# Mutating a nanobody against a YCII-related domain-containing protein

The target was a YCII-related domain-containing protein from unclassified Gemmatimonadota.

Target sequence: MLYVVLNHYTQPLAAVDAVRAKHLEYLERYAREGVFYAWARRDPPIGGVIVALVPDRATLEAILAQDPYIRAGVARAELVEFHAANVRGALRT

Starting nanobody, numbered sequentially along the chain: QLQLVESGGGLVQAGGSMRLSCAASRNLRLFVVGWHRQAPGKQRELVAKILTRNTYYADSVKGRFTISRDNTKNTVYLQMNSLKVEDTAVYYCAAFDLPSGERYWGQGTQVTVSS

Co-folded model of the target and the binder:
């Protein structure tokens, strides 16, 4: 199943940025395993976006519980499930 | 805790085929599972992995090797066809636990391809 994860920052950007290096390491770890495919900070910087491929919602919730942002209490996650009905090659922006 | 036991390795002639098996101590549904190999004097490299229905193959084995799994037997397979001398290595089963982010390794099985 494919998900878009919308992270919403719950603390000032300075507090979020204090955790950012650990957050990026976490993202890379799961990206290497084919779980996270894309991520970015939102514009305006009120949160972030992650594109994920997981077996089910409960598994994604467990994965997100390991996110340094979530553990530090500087963000909360909103999960949007979708079907990969129309996916094209690499997205270029 | 997860235990992984590889089997099926051995000696095979170049151009031959071999199937490796990896038996897991429990269900692999929430794992990214795969095979790595390490030739003498080389770094360990990813050969193939599977998550849900998505597979990945290293370029050096694409079209010759096939990863599959049987969830009812908690087993992962690597079918190796058209074997080459450069495929000679110790092959390791690996599993990455999605919820915890922990990785588990088997002990490895030797594959030797003779010319």
């Amino acid at each position: 199943m494919l998900y878009v994860v919308l992270n919403h920052y719950t603390q000032p950007l300075a507090a979020v940025d204090a955790v950012r290096a650990k957050h990026l390491e976490y993202l890379e770890r799961y990206a290497r395993e084919g779980v996270f495919y894309a991520w970015a900070r939102r514009d305006p910087p009120i949160g972030g976006v992650i594109v994920a491929l997981v077996p089910d919602r409960a598994t994604l919730e467990a994965i997100l519980a390991q996110d340094p942002y979530i553990r530090a209490g500087v963000a909360r996650a909103e999960l949007v499930e979708f079907h990969a009905a129309n996916v094209r090659g690499a997205l270029r922006t | 805790q997860l235990q992984l036991v590889e089997s099926g390795g051995g000696l095979v002639q170049a151009g031959g085929s071999m199937r490796l098996s990896c038996a897991a101590s429990r269900n692999l549904r929430l794992f990214v599972v795969g095979w790595h190999r390490q030739a003498p004097g080389k770094q360990r490299e990813l050969v193939a992995k599977i998550l849900t229905r998505n597979t990945y193959y290293a370029d050096s084995v694409k079209g010759r090797f096939t990863i599959s799994r049987d969830n009812t037997k908690n087993t992962v397979y690597l079918q190796m066809n058209s074997l080459k001398v450069e495929d000679t290595a110790v092959y390791y089963c690996a599993a990455f636990d999605l919820p915890s982010g922990e990785r588990y390794w088997g002990q490895g099985t030797q594959v030797t391809v003779s010319s």

Every structure and change in binding described here was predicted, not measured.

## p.Asn54Arg

The binder with p.Asn54Arg was predicted to outbind the starting sequence. In CDR2, Asn54 had only grazed target Tyr37 and Leu53. The longer arginine lay against Leu53 and hydrogen-bonded to Tyr37 and the target's Ala90 backbone, so its reach and hydrogen-bond donors probably helped. This mutant became the parent sequence.

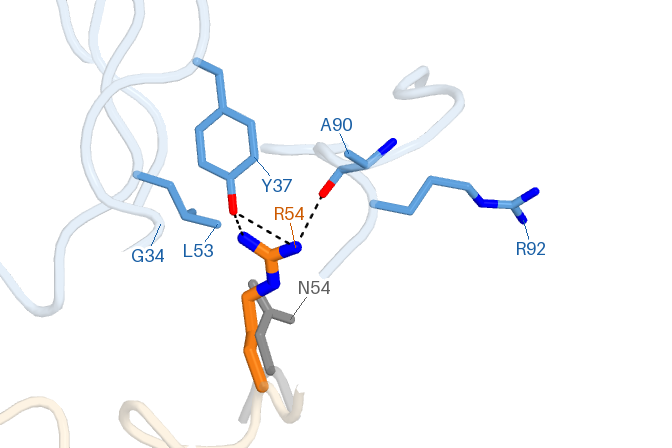
Binder p.Asn54Arg, with the old side chain gray, the new one orange, and target Gly34, Tyr37, Leu53, Ala90 and Arg92 blue. Dashes in these pictures mark polar contacts in a single prediction; the text follows the consensus of the predictions, so the two can differ.

## p.Phe96Ala

The p.Phe96Ala mutation was worth a look, because it severely impaired predicted binding. The CDR3 phenylalanine had rested against Arg29, Tyr30 and Glu33 on a target helix. With alanine, the binder could not be placed reliably, suggesting that a methyl group covered too little of that surface.

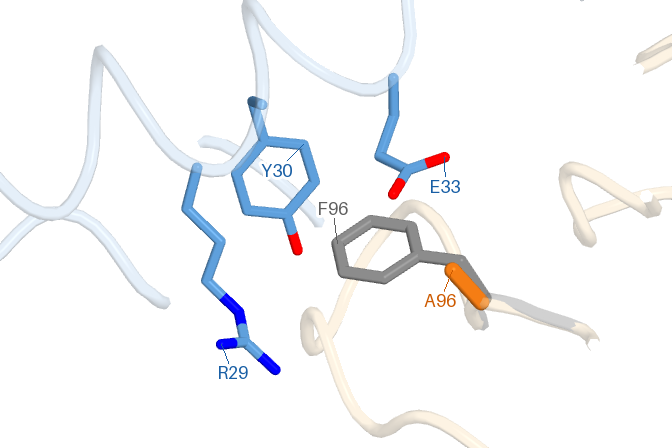
Binder p.Phe96Ala, laid onto the earlier pose beside target Arg29, Tyr30 and Glu33.

## p.Leu30Ile

For p.Leu30Ile, the computed verdict was neutral. Leu30 in CDR1 had packed against target Pro55 and Thr59, whereas isoleucine only brushed Thr59. That packing apparently contributed little, and the parent sequence kept leucine.

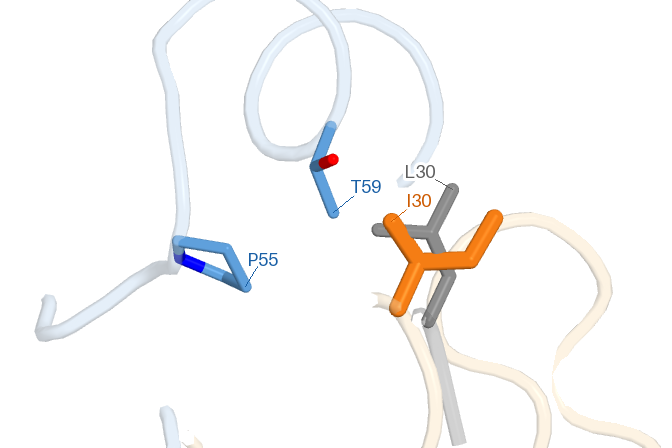
Binder p.Leu30Ile near target Pro55 and Thr59.

## p.Phe96Leu

My reading of the prediction was that p.Phe96Leu greatly weakened binding. The ring's contacts with target Arg29, Tyr30 and Glu33 gave way to an uncertain binding geometry. Since leucine is also hydrophobic, the helix probably needed phenylalanine's broad, flat face.

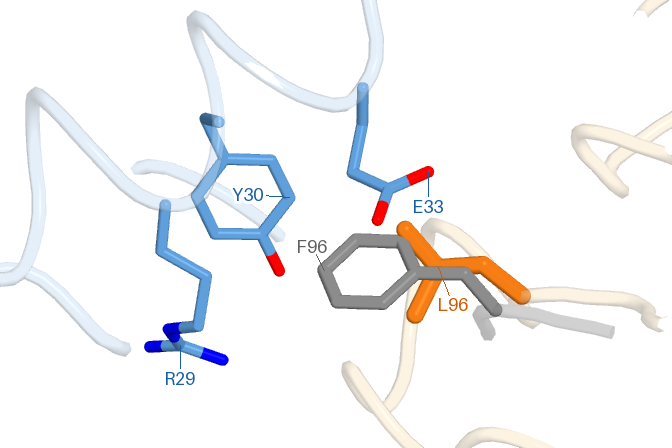
Binder p.Phe96Leu beside target Arg29, Tyr30 and Glu33.

## p.Arg54Ile

The p.Arg54Ile change seemed to hurt predicted binding. Isoleucine still touched target Leu53, but could not supply the hydrogen bonds to Tyr37 and the Ala90 backbone. Binder Leu51 gained a contact with target Pro55, apparently too little to compensate, and arginine stayed.

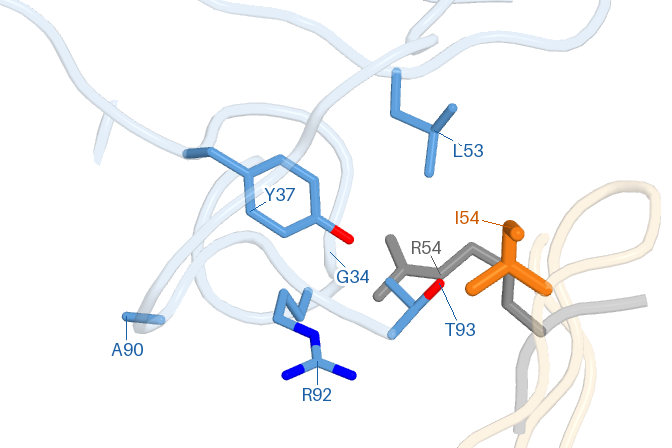
Binder p.Arg54Ile among target Gly34, Tyr37, Leu53, Ala90, Arg92 and Thr93.

## p.Pro99Ile

With p.Pro99Ile, recognition of the target was expected to deteriorate. Either residue at this CDR3 position sat against target Ala62, and binder Arg54 even gained a hydrogen bond to the target's Arg92 backbone. The contacts did not explain the loss, though proline's rigid ring may have helped shape the loop.

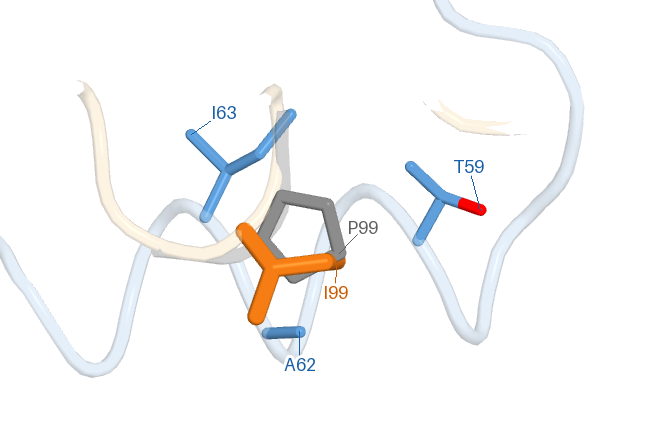
Binder p.Pro99Ile near target Thr59, Ala62 and Ile63.

## p.Lys49Thr

The binder with p.Lys49Thr underperformed the parent sequence in the prediction. Lys49 in CDR2 had hydrogen-bonded to the backbone of target Arg32. Threonine, presumably too short to span the gap, made no lasting contact. New packing between binder Leu51 and target Pro55 did not rescue the mutant.

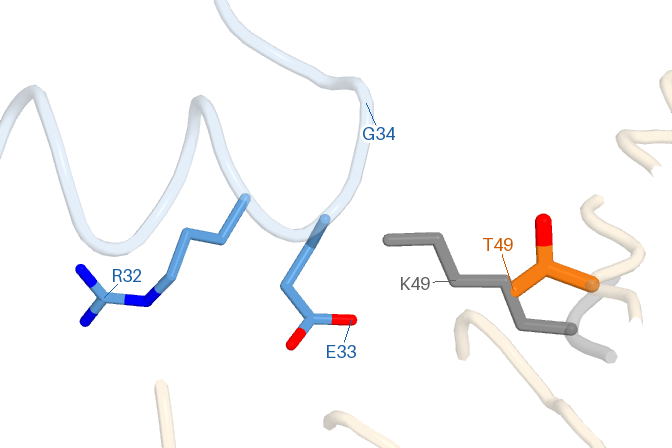
Binder p.Lys49Thr with target Arg32, Glu33 and Gly34.

## p.Arg103Asn

The p.Arg103Asn mutation deserved a look, because it hardly moved predicted binding. Arg103 in CDR3 had formed a salt bridge with target Glu33, which asparagine scarcely reached. The bridge may have been worth little, as often happens when water competes for both charges. Arginine was retained.

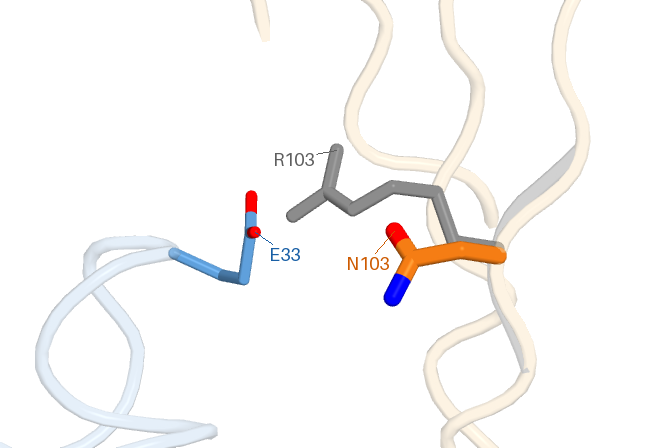
Binder p.Arg103Asn beside target Glu33.

## p.Leu30Ile + p.Thr52Glu

For p.Leu30Ile + p.Thr52Glu, the computed verdict was a gain. Ile30 again traded packing against target Pro55 and Thr59 for a glancing touch on Thr59. In CDR2, Glu52 lay against Pro55, as threonine had.

Since p.Leu30Ile alone had been neutral, the benefit probably came from glutamate or from the pairing, although the contacts did not reveal why. Both mutations entered the parent sequence.

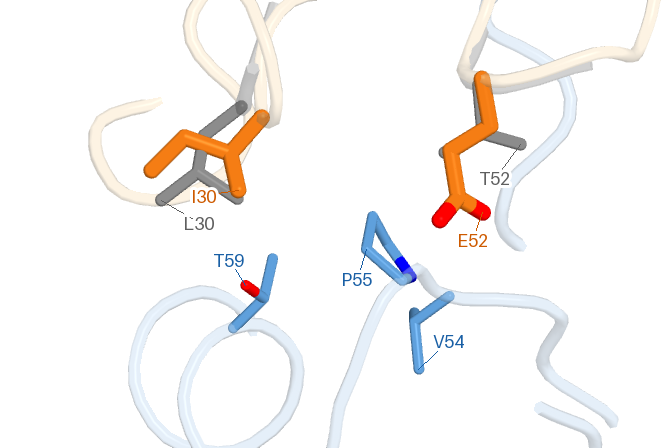
Binder p.Leu30Ile + p.Thr52Glu around target Val54, Pro55 and Thr59.

## p.Arg54Asn

I took from the prediction that p.Arg54Asn weakened binding. In this parent sequence, arginine hydrogen-bonded to target Tyr37 and the Gly34 backbone while leaning on Leu53. Restoring asparagine left only a faint contact with Leu53, supporting the case for a long hydrogen-bond donor.

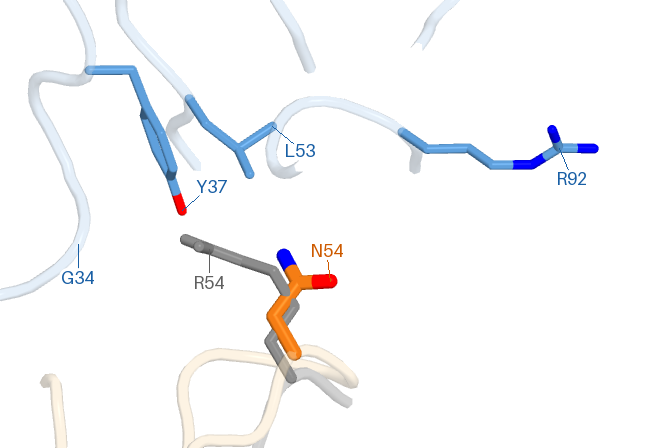
Binder p.Arg54Asn among target Gly34, Tyr37, Leu53 and Arg92.

## p.Val32Thr

The p.Val32Thr change seemed to help modelled binding. Val32 in CDR1 had hardly met target Glu33, whereas threonine packed against it and hydrogen-bonded to its backbone. Threonine is close to valine in shape, so its hydroxyl probably added a bond without demanding extra room.

Binder Leu98 also gained contact with target Val35, and binder Pro99 with target Thr59. The mutation was carried forward.

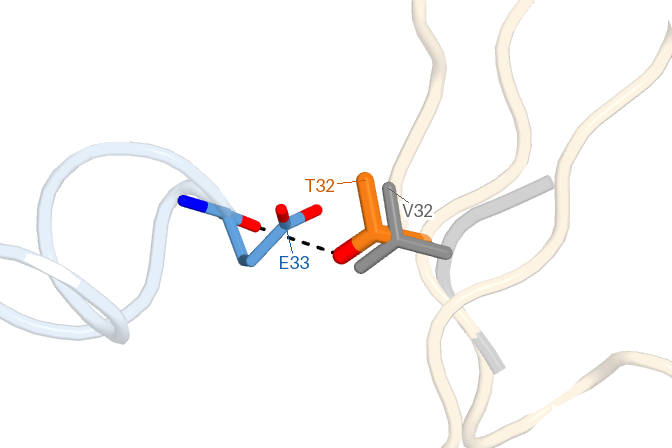
Binder p.Val32Thr next to target Glu33.

## p.Phe96Lys + p.Leu98Phe

With p.Phe96Lys + p.Leu98Phe, recognition was expected to deteriorate sharply. Phe96 had covered target Arg29, Tyr30 and Glu33. Leu98, also in CDR3, had nestled among target Val35, Pro55, Thr59 and Ile63, with its backbone hydrogen-bonded to Tyr30. No dependable complex emerged for the mutant, and the damage could not be assigned to either mutation alone.

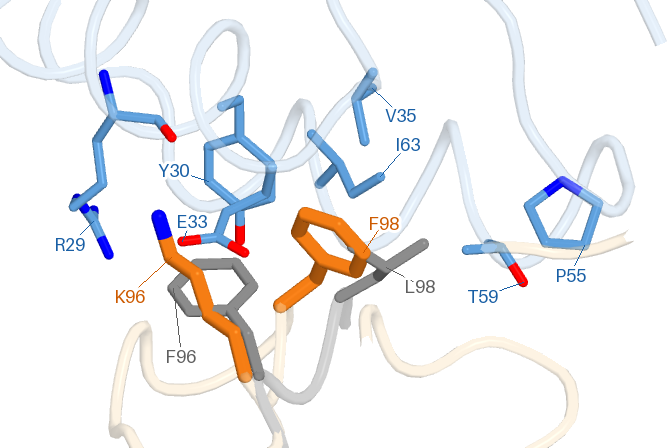
Binder p.Phe96Lys + p.Leu98Phe, superimposed on the earlier pose with target Arg29, Tyr30, Glu33, Val35, Pro55, Thr59 and Ile63.

## p.Glu52Tyr + p.Leu98Phe

The binder with p.Glu52Tyr + p.Leu98Phe was predicted to fall far short of the parent sequence. Glu52 and Leu98 had both touched target Pro55, and with aromatic replacements the binder's position became uncertain. Crowding was plausible. Suspicion fell on p.Leu98Phe, shared with the previous mutant, but it was never tested alone.

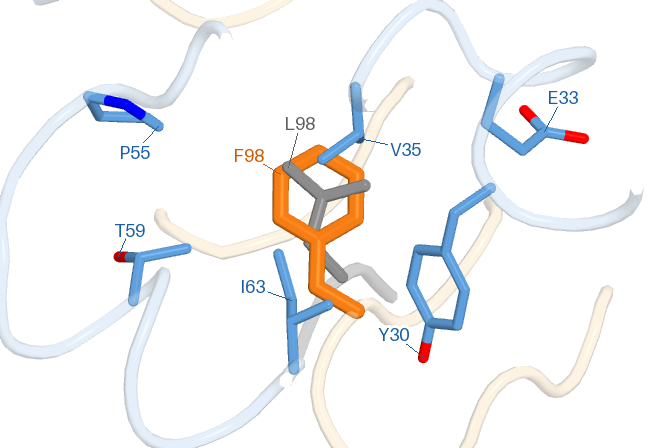
Binder p.Leu98Phe among target Tyr30, Glu33, Val35, Pro55, Thr59 and Ile63.

## p.Leu98Gln

The p.Leu98Gln mutation merited attention, because it badly impaired computed binding. Where leucine had fitted among target Val35, Pro55, Thr59 and Ile63, glutamine gave no trustworthy arrangement. Burying a polar amide against this largely nonpolar patch was probably costly.

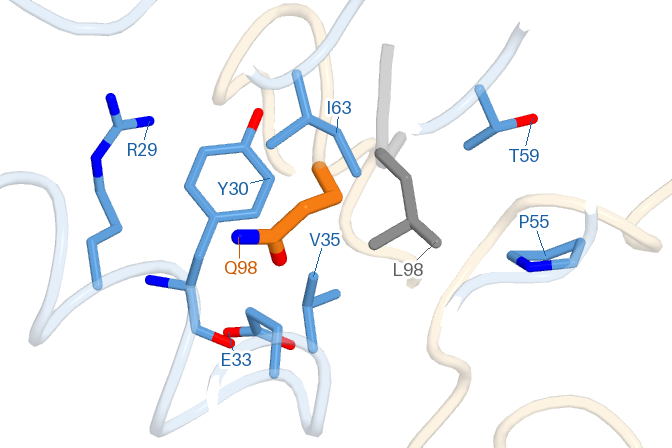
Binder p.Leu98Gln, overlaid on the earlier pose near target Tyr30, Val35, Pro55, Thr59 and Ile63.

## p.Leu98Ile

For p.Leu98Ile, the predicted verdict was a large loss. Isoleucine kept the backbone hydrogen bond to target Tyr30 and the contacts with Val35, Thr59 and Ile63, but lost Pro55. Binder Thr32 also stopped packing against target Glu33. Isoleucine has leucine's size but branches closer to the backbone, so the patch appeared sensitive to exact shape.

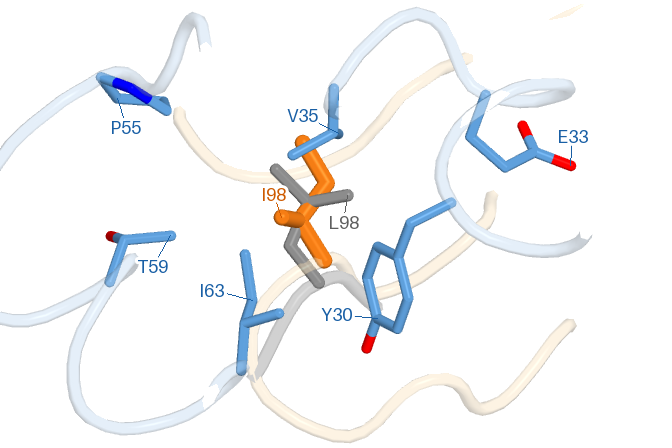
Binder p.Leu98Ile among target Tyr30, Glu33, Val35, Pro55, Thr59 and Ile63.

## p.Arg54Tyr

Going by the prediction, p.Arg54Tyr weakened binding. Tyrosine preserved packing against target Leu53 but lost arginine's hydrogen bonds to target Tyr37 and the Gly34 and Leu53 backbones. The backbone of binder Gly101 also lost its bond to target Tyr30. A hydroxyl on a rigid ring apparently could not replace arginine's flexible set of donors.

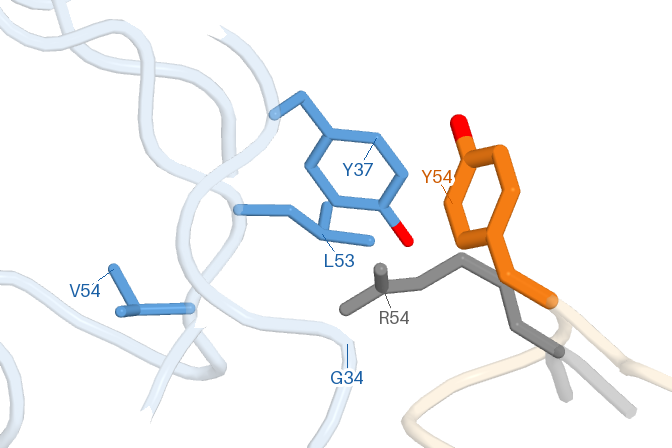
Binder p.Arg54Tyr near target Gly34, Tyr37, Leu53 and Val54.

## p.Pro99Met

The p.Pro99Met change seemed to hurt computed binding. Methionine kept proline's contacts with target Thr59 and Ala62, and its backbone added a hydrogen bond to Gln66. However, binder Ile30 lost the contact with target Pro55 that it had in this parent sequence. As with p.Pro99Ile, a less constrained loop was a possible cause.

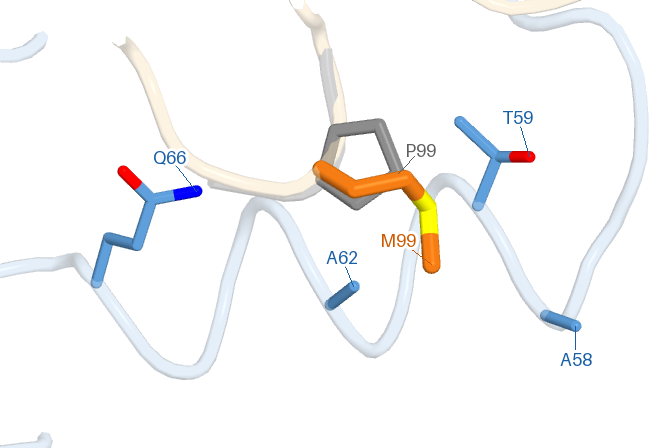
Binder p.Pro99Met beside target Ala58, Thr59, Ala62 and Gln66.

## p.Asp97Ile + p.Ser100Thr

With p.Asp97Ile + p.Ser100Thr, recognition was expected to worsen dramatically. Both original CDR3 residues had only skimmed target Tyr30, with Ser100 also brushing target Gln66, yet the mutant had no reliable placement. Such light contacts did not explain the result. Either mutation, or both, may have disturbed the loop's conformation.

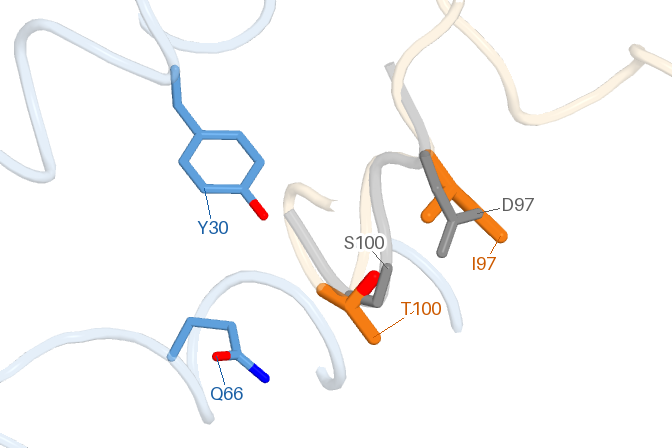
Binder p.Asp97Ile + p.Ser100Thr, laid onto the earlier pose with target Tyr30 and Gln66.

## p.Thr32Val + p.Gly101Tyr

The binder with p.Thr32Val + p.Gly101Tyr was predicted to trail the parent sequence by a wide margin. Thr32 had hydrogen-bonded to the target's Glu33 backbone, and the backbone of Gly101 in CDR3 to target Arg29 and Tyr30. The mutant yielded no convincing complex. Valine had allowed one earlier, which suggested trouble fitting tyrosine in glycine's place, although that mutation was not isolated.

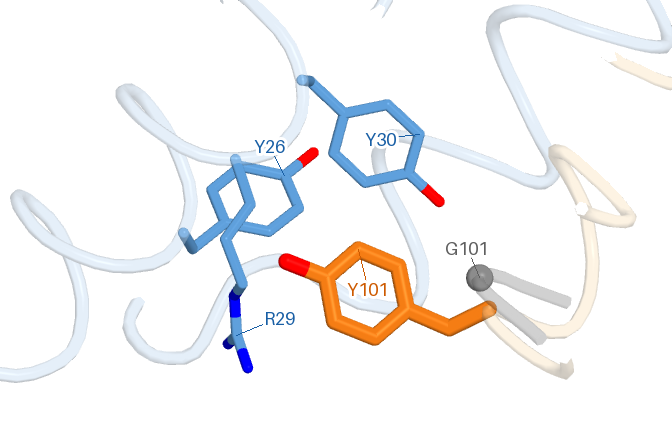
Binder p.Gly101Tyr near target Tyr26, Arg29 and Tyr30.

## The final design

The best design carried p.Leu30Ile + p.Val32Thr + p.Thr52Glu + p.Asn54Arg. It was predicted to bind far better than the starting nanobody, and its interface was modelled with confidence.

Final sequence: QLQLVESGGGLVQAGGSMRLSCAASRNLRIFTVGWHRQAPGKQRELVAKILERRTYYADSVKGRFTISRDNTKNTVYLQMNSLKVEDTAVYYCAAFDLPSGERYWGQGTQVTVSS

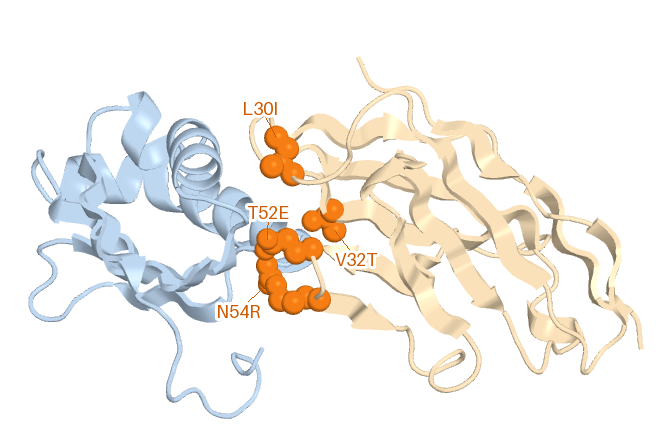
The whole final complex, with the target pale blue, the binder pale orange, and side chains that differ from the start as orange spheres.

## What this target wanted from a binder

The predictions favored a closely fitted CDR3: an aromatic Phe96 against the target helix bearing Arg29, Tyr30 and Glu33, and Leu98 in the patch formed by target Val35, Pro55, Thr59 and Ile63. Binder Pro99 did better than either larger hydrophobic replacement. Keeping binder Asp97, Ser100 and Gly101 also looked prudent, though that evidence came only from paired mutations.

Around this core, the predictions favored side chains that hydrogen-bonded to the target's backbone. The binder's small Thr32 met target Glu33, its long Lys49 reached target Arg32, and its Arg54 engaged target Gly34 and Leu53 along with the Tyr37 side chain. Binder Glu52 was favored alongside Ile30, for unclear reasons.

Binder position 30 accepted leucine or isoleucine, and the Arg103 salt bridge appeared dispensable. The bridge between binder Arg29 and target Asp56 was present at the start and end, but went untested.

The changes to avoid, according to the predictions, were shrinking the binder's Phe96, altering the shape or polarity of Leu98, replacing Pro99, and giving up the long donors at positions 49 and 54.